Q: A histidine sits in a loop at this site, with a phenylalanine and an arginine close by. The protein is the ascorbate-specific PTS system EIIA component from Dictyoglomus.

The target's sequence is: MRLLDLLTLERIRVNVKAKDWKDAIRNVGELMVKTQCVEERYIDAMIKVAESLGPYIVIVPGVAFPHARPEDGVISPCFALITLEEPINFGNPQNDPVKLVIGFAAIDNEQHLEALKELSEILSNDDLVKKIIQAKEEREIFEIIKQFNGVN

The starting minibinder is: MKLTKEQEKKLEKKSEKAIKEYEKYLEKLEKKSSEKEKKKRKKKISTFKAIINAMAVQELVKEEQ

Computed backbone of the complex, before any changes:
């Protein structure tokens, strides 16, 4: 499965106002619940993972990658993406503060490696990350990802 | 919570296959030898490692329960 098979316009939201890192995870998780990718309990599972392993979910400067296990309520694999109105600390001194939160639900990690590879190539590109963070509309982010994957 | 040395070793093992396969893939695609292209490849690998390790670390927590 490719990244665009798992990330839709309905799971993108820009300039989200969140109180703290838990609220940021709830916001991205609600997009996943709303689109029936995960059960509500998956949100709590992502928060629990972030509480114990927070440094590891902030994967590059400014980007958090909340996720939990397939058995924590995943219905179908998906990504969701929010940008934050104000930067938020998630607990990784090297990569905080966070402005981009990408939620992920996996059925089987081996089946998602192609999508994770595509995500890593986007996130390793500082100019693309800056454009995503600065986007004023959800469609701008969707088109950035669509155009990047279309060139591959 | 931070991982112990033993937990870090287990994490490296769980992630090793996926990371090595991606490294080989990039070497095959990016045969250019310029320093700019080598730096881009290293950054792609480092970013992929961070993602894969983030996924793998939750399995360590599961095993500890």

How do they meet?

A: Every structure and outcome here is a computer prediction, with nothing measured. That histidine, target His67, hydrogen-bonds to the backbone of binder Ala54. Most contacts come from the binder's second helix, which spans the site between salt bridges to target Asp126 and Glu71. Each trial alters the parent, meaning the best design so far.

Q: What happens with I51R and Q65N?

A: The pair is strongly disfavored by the calculation, and no reliable binding arrangement emerges. Binder Ile51, in the second helix, nestles among target Ile59, Phe65, Leu116, Leu119 and Ser120, while the binder's terminal Gln65 has no lasting contact. Burying a charge in that greasy patch is the likely problem, though the changes are not separated.

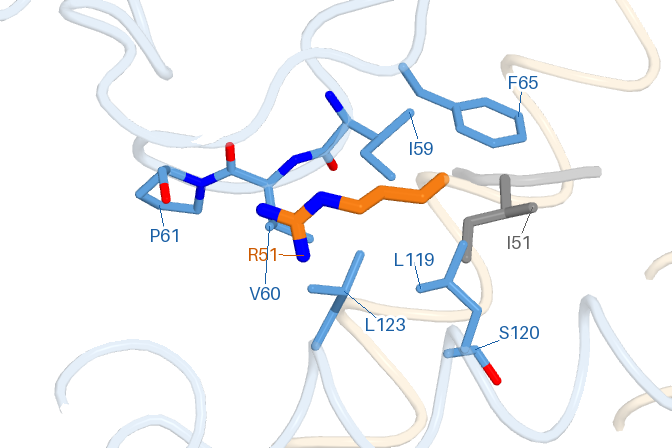
I51R overlaid on the parent's pose near target Ile59, Phe65 and Leu119, with the old side chain gray, the new one orange and target residues blue. Here and below, any dashes link polar atoms that lie close in one sampled model; the text follows the consensus of the predictions, so the two can differ.

Q: How does Q58L fare?

A: It is predicted to strengthen binding and becomes the parent. In the second helix, glutamine hydrogen-bonds to the backbone of target Ala68. Leucine gives that up but stays against target Ala68 and Arg69, reaches Val49, and bonds to Arg69 through its own backbone. The added nonpolar contact plausibly outweighs the lost bond.

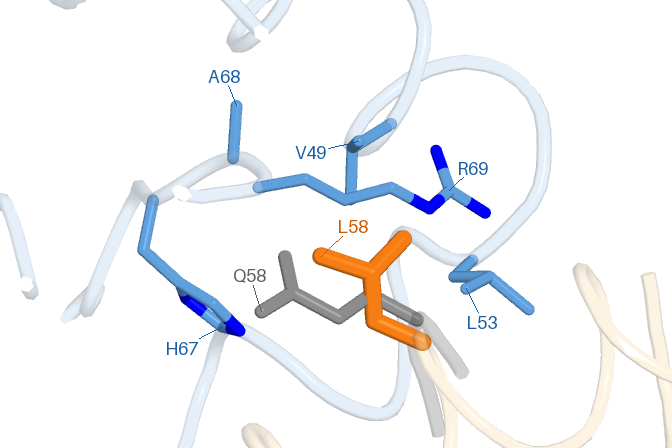
Q58L beside target Val49, Ala68 and Arg69.

Q: And M1F?

A: Predicted binding is essentially unchanged, so the parent stays. The binder's first residue trades a backbone hydrogen bond with target Ser52 for contact with Ser52, Leu53 and Tyr56, while binder Val61 loses target Leu53. Gains and losses may cancel.

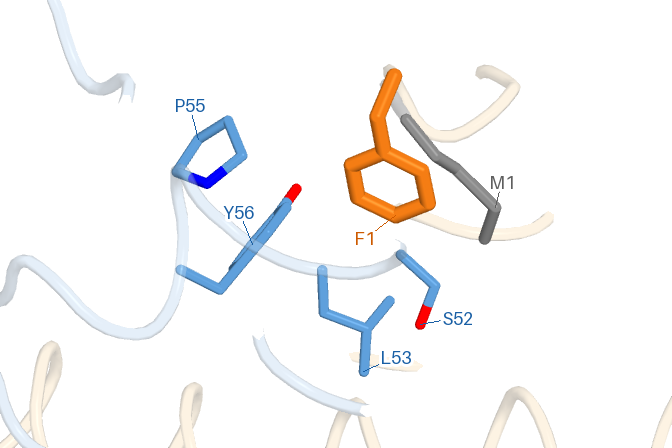
M1F near target Ser52, Leu53 and Tyr56.

Q: What about L29R with M55L?

A: The calculation favors them, and both carry forward. In the first helix, Leu29 has no stable contact, whereas arginine forms a salt bridge with target Glu121. In the second, Leu55 keeps methionine's contacts with target Phe65, His67 and Phe104 and adds Asn109 and Leu116. The charge pairing, the snugger fit or both could be responsible.

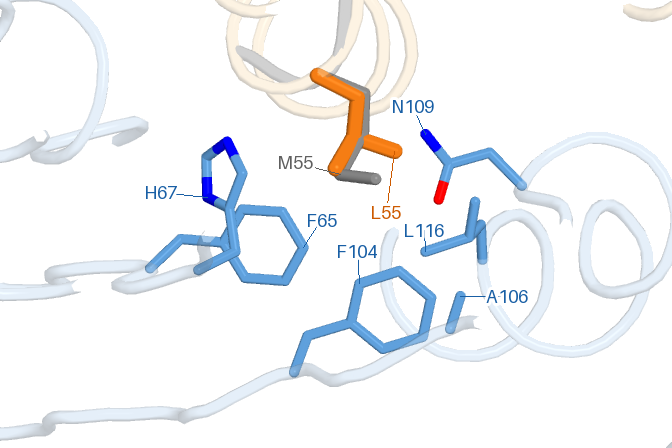
M55L among target Phe65, His67, Phe104, Asn109 and Leu116.

Q: What do F48Q and A50W do?

A: They are predicted to destabilize the complex severely, leaving no dependable pose. In the parent's second helix, Phe48 lies against target Leu116, Lys117 and Ser120, and binder Ala50 meets target Ile59. Glutamine removes an aromatic surface and tryptophan may not fit where a methyl group does, so either could be at fault.

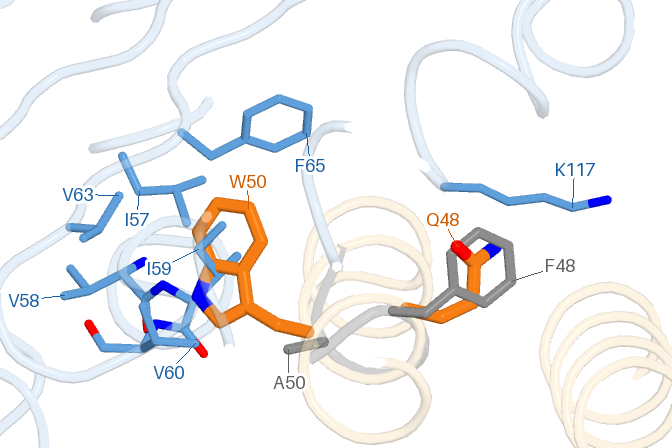
F48Q and A50W overlaid on the parent's pose near target Ile59, Phe65 and Lys117.

Q: And E8D with F48H?

A: This trial is predicted to weaken binding. Binder position 8, in the first helix, only grazes target Tyr56 either way. Binder His48 keeps phenylalanine's neighbors and hydrogen-bonds to target Ser120, but binder Ile51 loses target Leu116. Despite gains elsewhere, a smaller, more polar ring may suit this surface less well.

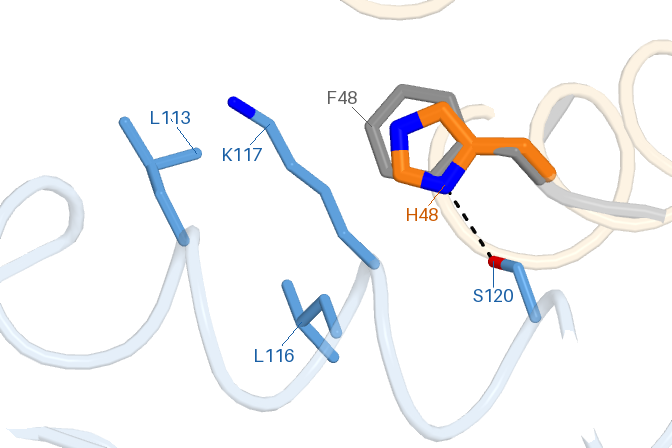
F48H beside target Leu116, Lys117 and Ser120.

Q: What does E8P do?

A: It is disfavored by the calculation. Only the faint touch on target Tyr56 disappears, which hardly explains the result. Proline may disturb the binder's first helix, since it cannot donate a backbone hydrogen bond.

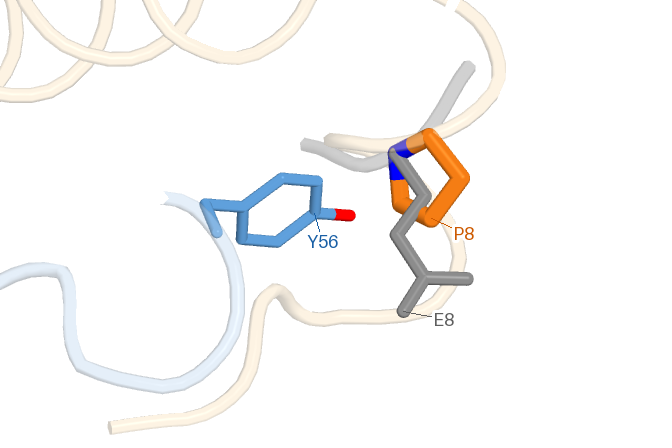
E8P with target Tyr56.

Q: How about T47V?

A: The calculation has no real preference, and threonine stays. Both similarly shaped side chains reach from the second helix to target Val60, Ser120, Leu123 and Ser124, so the hydroxyl seems dispensable. Binder Leu55 loses target Leu116 without evident cost.

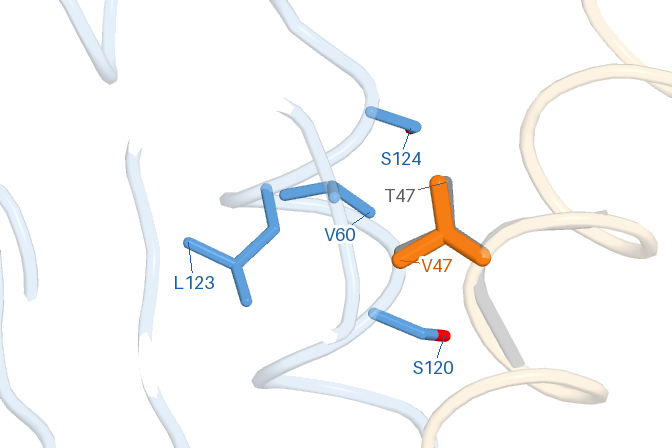
T47V among target Val60, Ser120, Leu123 and Ser124.

Q: And T47A with L58E?

A: Together they are predicted to destabilize the complex. Alanine no longer reaches target Val60 or Leu123. Glutamate gains a salt bridge to target Arg69, but leaves Ala68 and puts a charge beside nonpolar Val49 and Leu53. Either change could contribute.

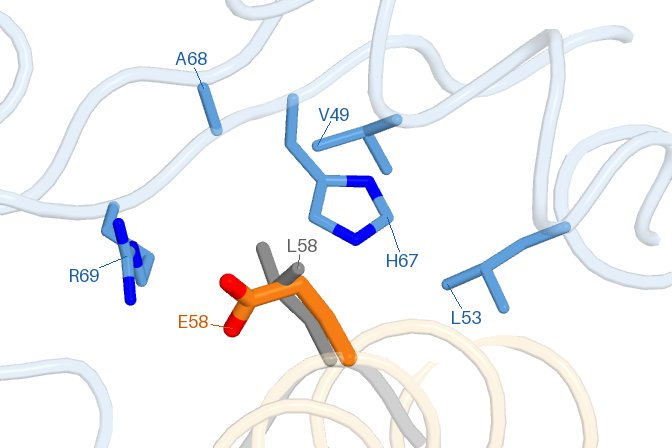
L58E near target Val49, Leu53 and Arg69.

Q: What comes of F48W and L58F?

A: Binding is predicted to weaken greatly. The larger rings touch more, with tryptophan adding target Leu113 and phenylalanine target Leu53. However, binder Ile51 loses target Leu116 and Leu119, and binder Leu55 loses target Asn109. Extra bulk at either position may unseat the helix between them.

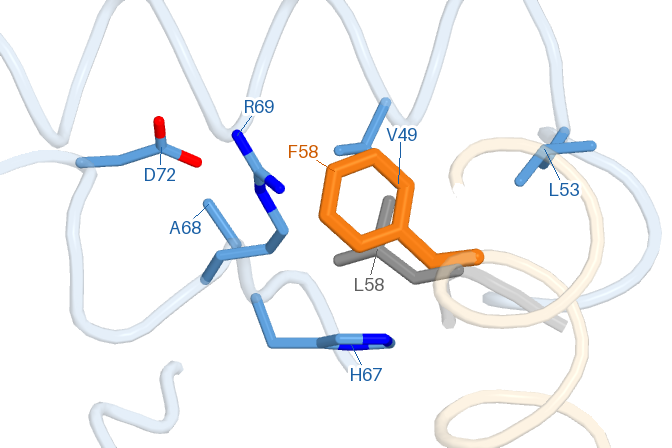
L58F beside target Val49, Leu53, Ala68 and Arg69.

Q: What about L11K with A54R?

A: The calculation heavily disfavors the pair. Binder Ala54 touches target Phe65 and bonds to His67, whereas arginine engages target Tyr56 and Ile59 instead. In the first helix, lysine loses leucine's glancing contact with target Tyr56. This trial cannot apportion the damage.

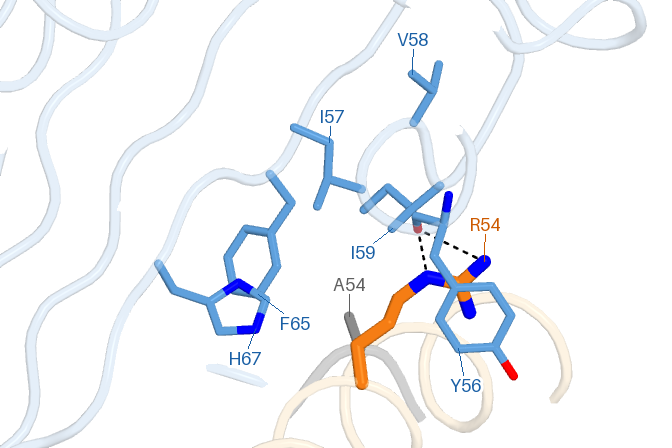
A54R near target Tyr56, Ile59, Phe65 and His67.

Q: And L11K alone?

A: It is also predicted to weaken binding sharply, so A54R is not needed for a large loss. Although binder Leu11 only brushes target Tyr56, replacing it also separates binder Leu3 from that tyrosine and binder Val61 from target Leu53. Perhaps the leucine braces this end of the binder.

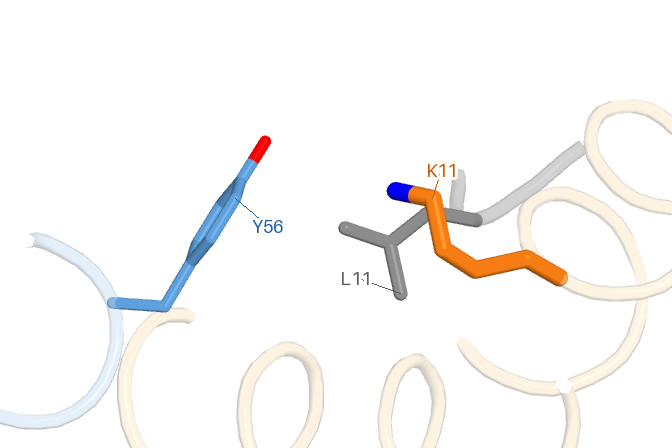
L11K with target Tyr56.

Q: What happens with L58Q?

A: This reversion is disfavored by the calculation. Glutamine hydrogen-bonds to target His67 and the Ala68 backbone, yet binder Leu55 loses target Asn109 and Leu116. As in the earlier comparison, polar bonds here seem worth less than leucine's nonpolar fit.

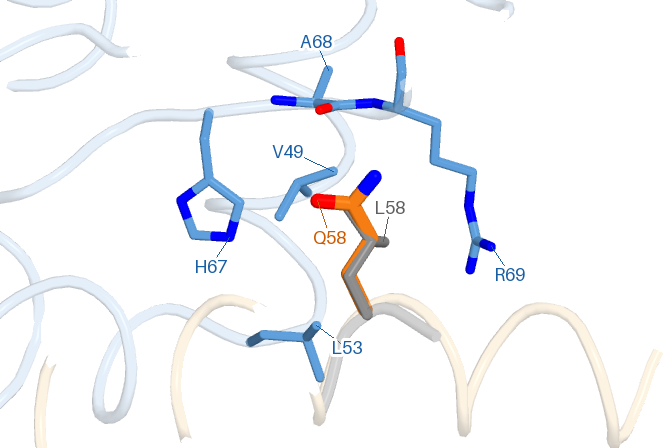
L58Q beside target His67, Ala68 and Arg69.

Q: How do A18P and Y22F fare?

A: They are predicted to stabilize the complex, and both join the parent. In the first helix, Pro18 meets target Leu113, which the parent's alanine does not consistently reach. Binder Phe22 gives up tyrosine's hydrogen bond to target Ser120, keeps Lys117 and rests against Glu121, which also gains a salt bridge from binder Lys44. The helix may settle more closely on the target, but neither change can be credited alone.

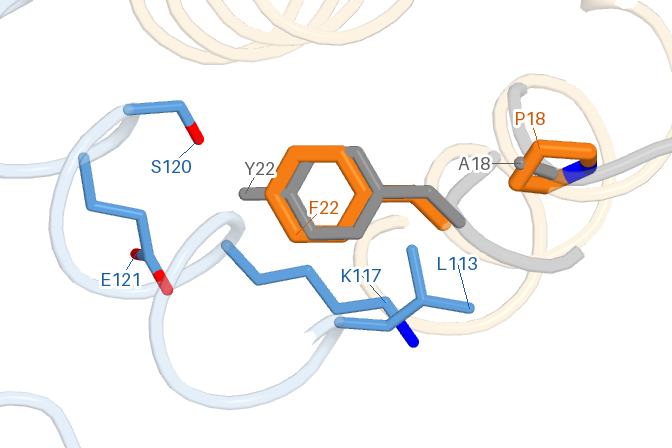
A18P and Y22F near target Leu113, Lys117, Ser120 and Glu121.

Q: What about V57I?

A: Predicted binding holds level, so valine remains. Either residue contacts target Leu53 and Tyr56 from the second helix. The extra carbon finds no new partner, and binder Leu58 loses target Leu53.

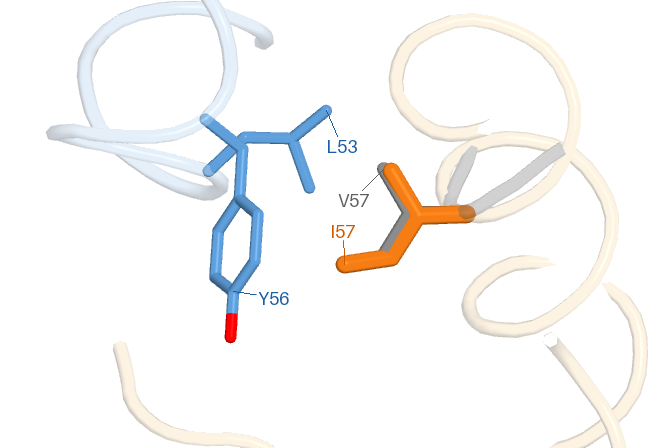
V57I beside target Leu53 and Tyr56.

Q: And T47V on this parent?

A: Again the calculation is indifferent, and the change is not kept. Valine retains target Val60 and Ser120 while exchanging Leu123 for Ser124, consistent with shape mattering more than the hydroxyl.

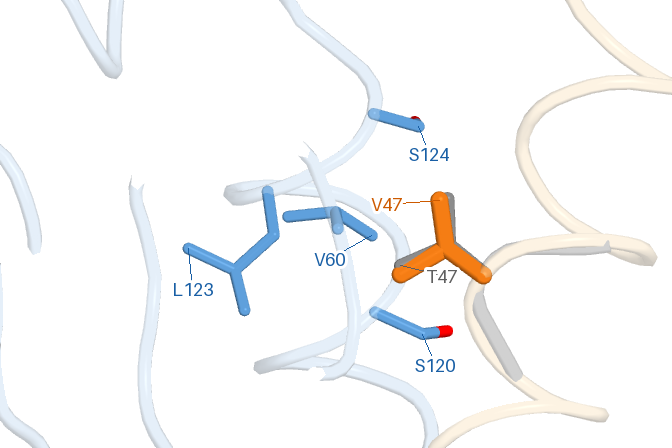
T47V with target Val60, Ser120, Leu123 and Ser124.

Q: What does K62R do?

A: It leaves the predicted stability about the same, so lysine stays. Near the end of the second helix, arginine loses the salt bridge to target Glu71 and brings its charge close to target Arg69. Those contacts do not explain the lack of a penalty.

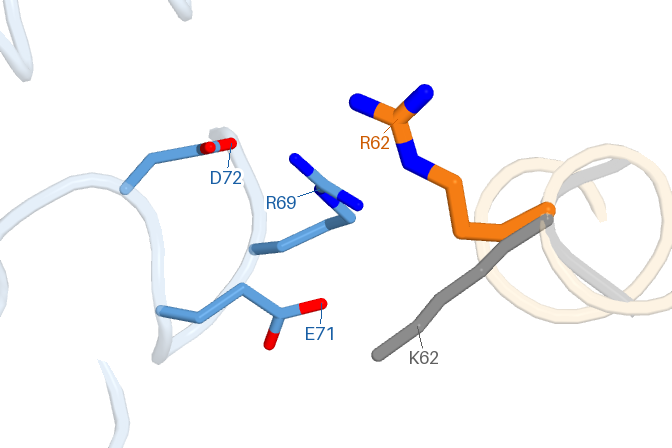
K62R near target Arg69 and Glu71.

Q: And T47V with L58E?

A: The combination is predicted to weaken binding. Valine keeps threonine's contacts and is neutral alone, which points to glutamate. It pairs with target Arg69 but loses Leu53 and Ala68, while binder Leu55 loses target Leu116. The salt bridge apparently cannot repay the lost nonpolar contact.

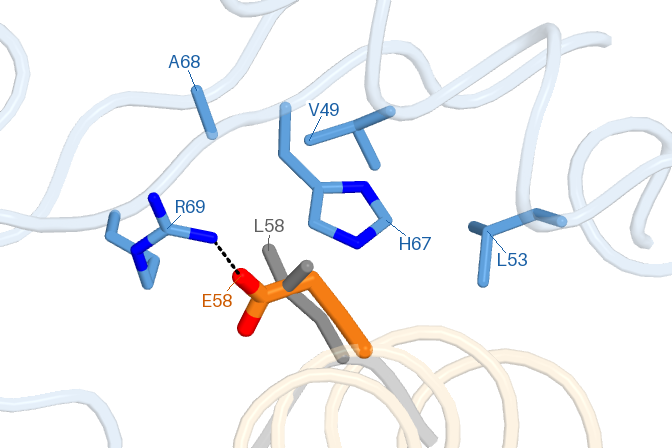
L58E with target Val49, Leu53, Ala68 and Arg69.

Q: Which design comes out best overall?

A: The one carrying A18P, Y22F, L29R, M55L and Q58L, which is predicted to bind far more strongly than the start, with a confidently modelled interface.

Its sequence is: MKLTKEQEKKLEKKSEKPIKEFEKYLEKREKKSSEKEKKKRKKKISTFKAIINALAVLELVKEEQ

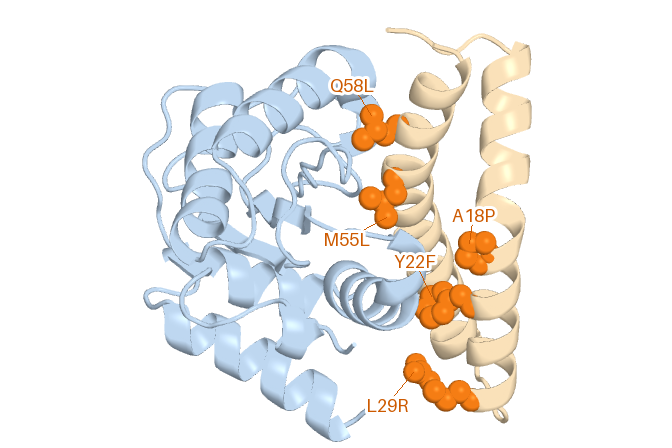
The final complex, with the target pale blue, the binder pale orange and side chains that differ from the start as orange spheres.

Q: What does this target want from a binder?

A: The predictions favor a largely nonpolar helical face. Binder Phe48 lies along target Leu116 and Lys117, binder Ile51 and Leu55 cover the patch around target Phe65, and binder Ala54 offers its backbone to target His67. At binder position 58, leucine is preferred to glutamine and apparently to glutamate. Binder Leu11 matters despite scant direct contact.

Binder Pro18 with Phe22 is favored as a pair, as is Arg29 with Leu55, and the resulting design places positive charges beside target Glu121. Binder positions 1, 47, 57 and 62 tolerate similar residues.

The predictions argue against lysine at binder position 11 and proline at 8. Less certainly, because those changes come in pairs, they also discourage a charge at 51, polar residues at 48, and extra bulk at 48, 50 or 58.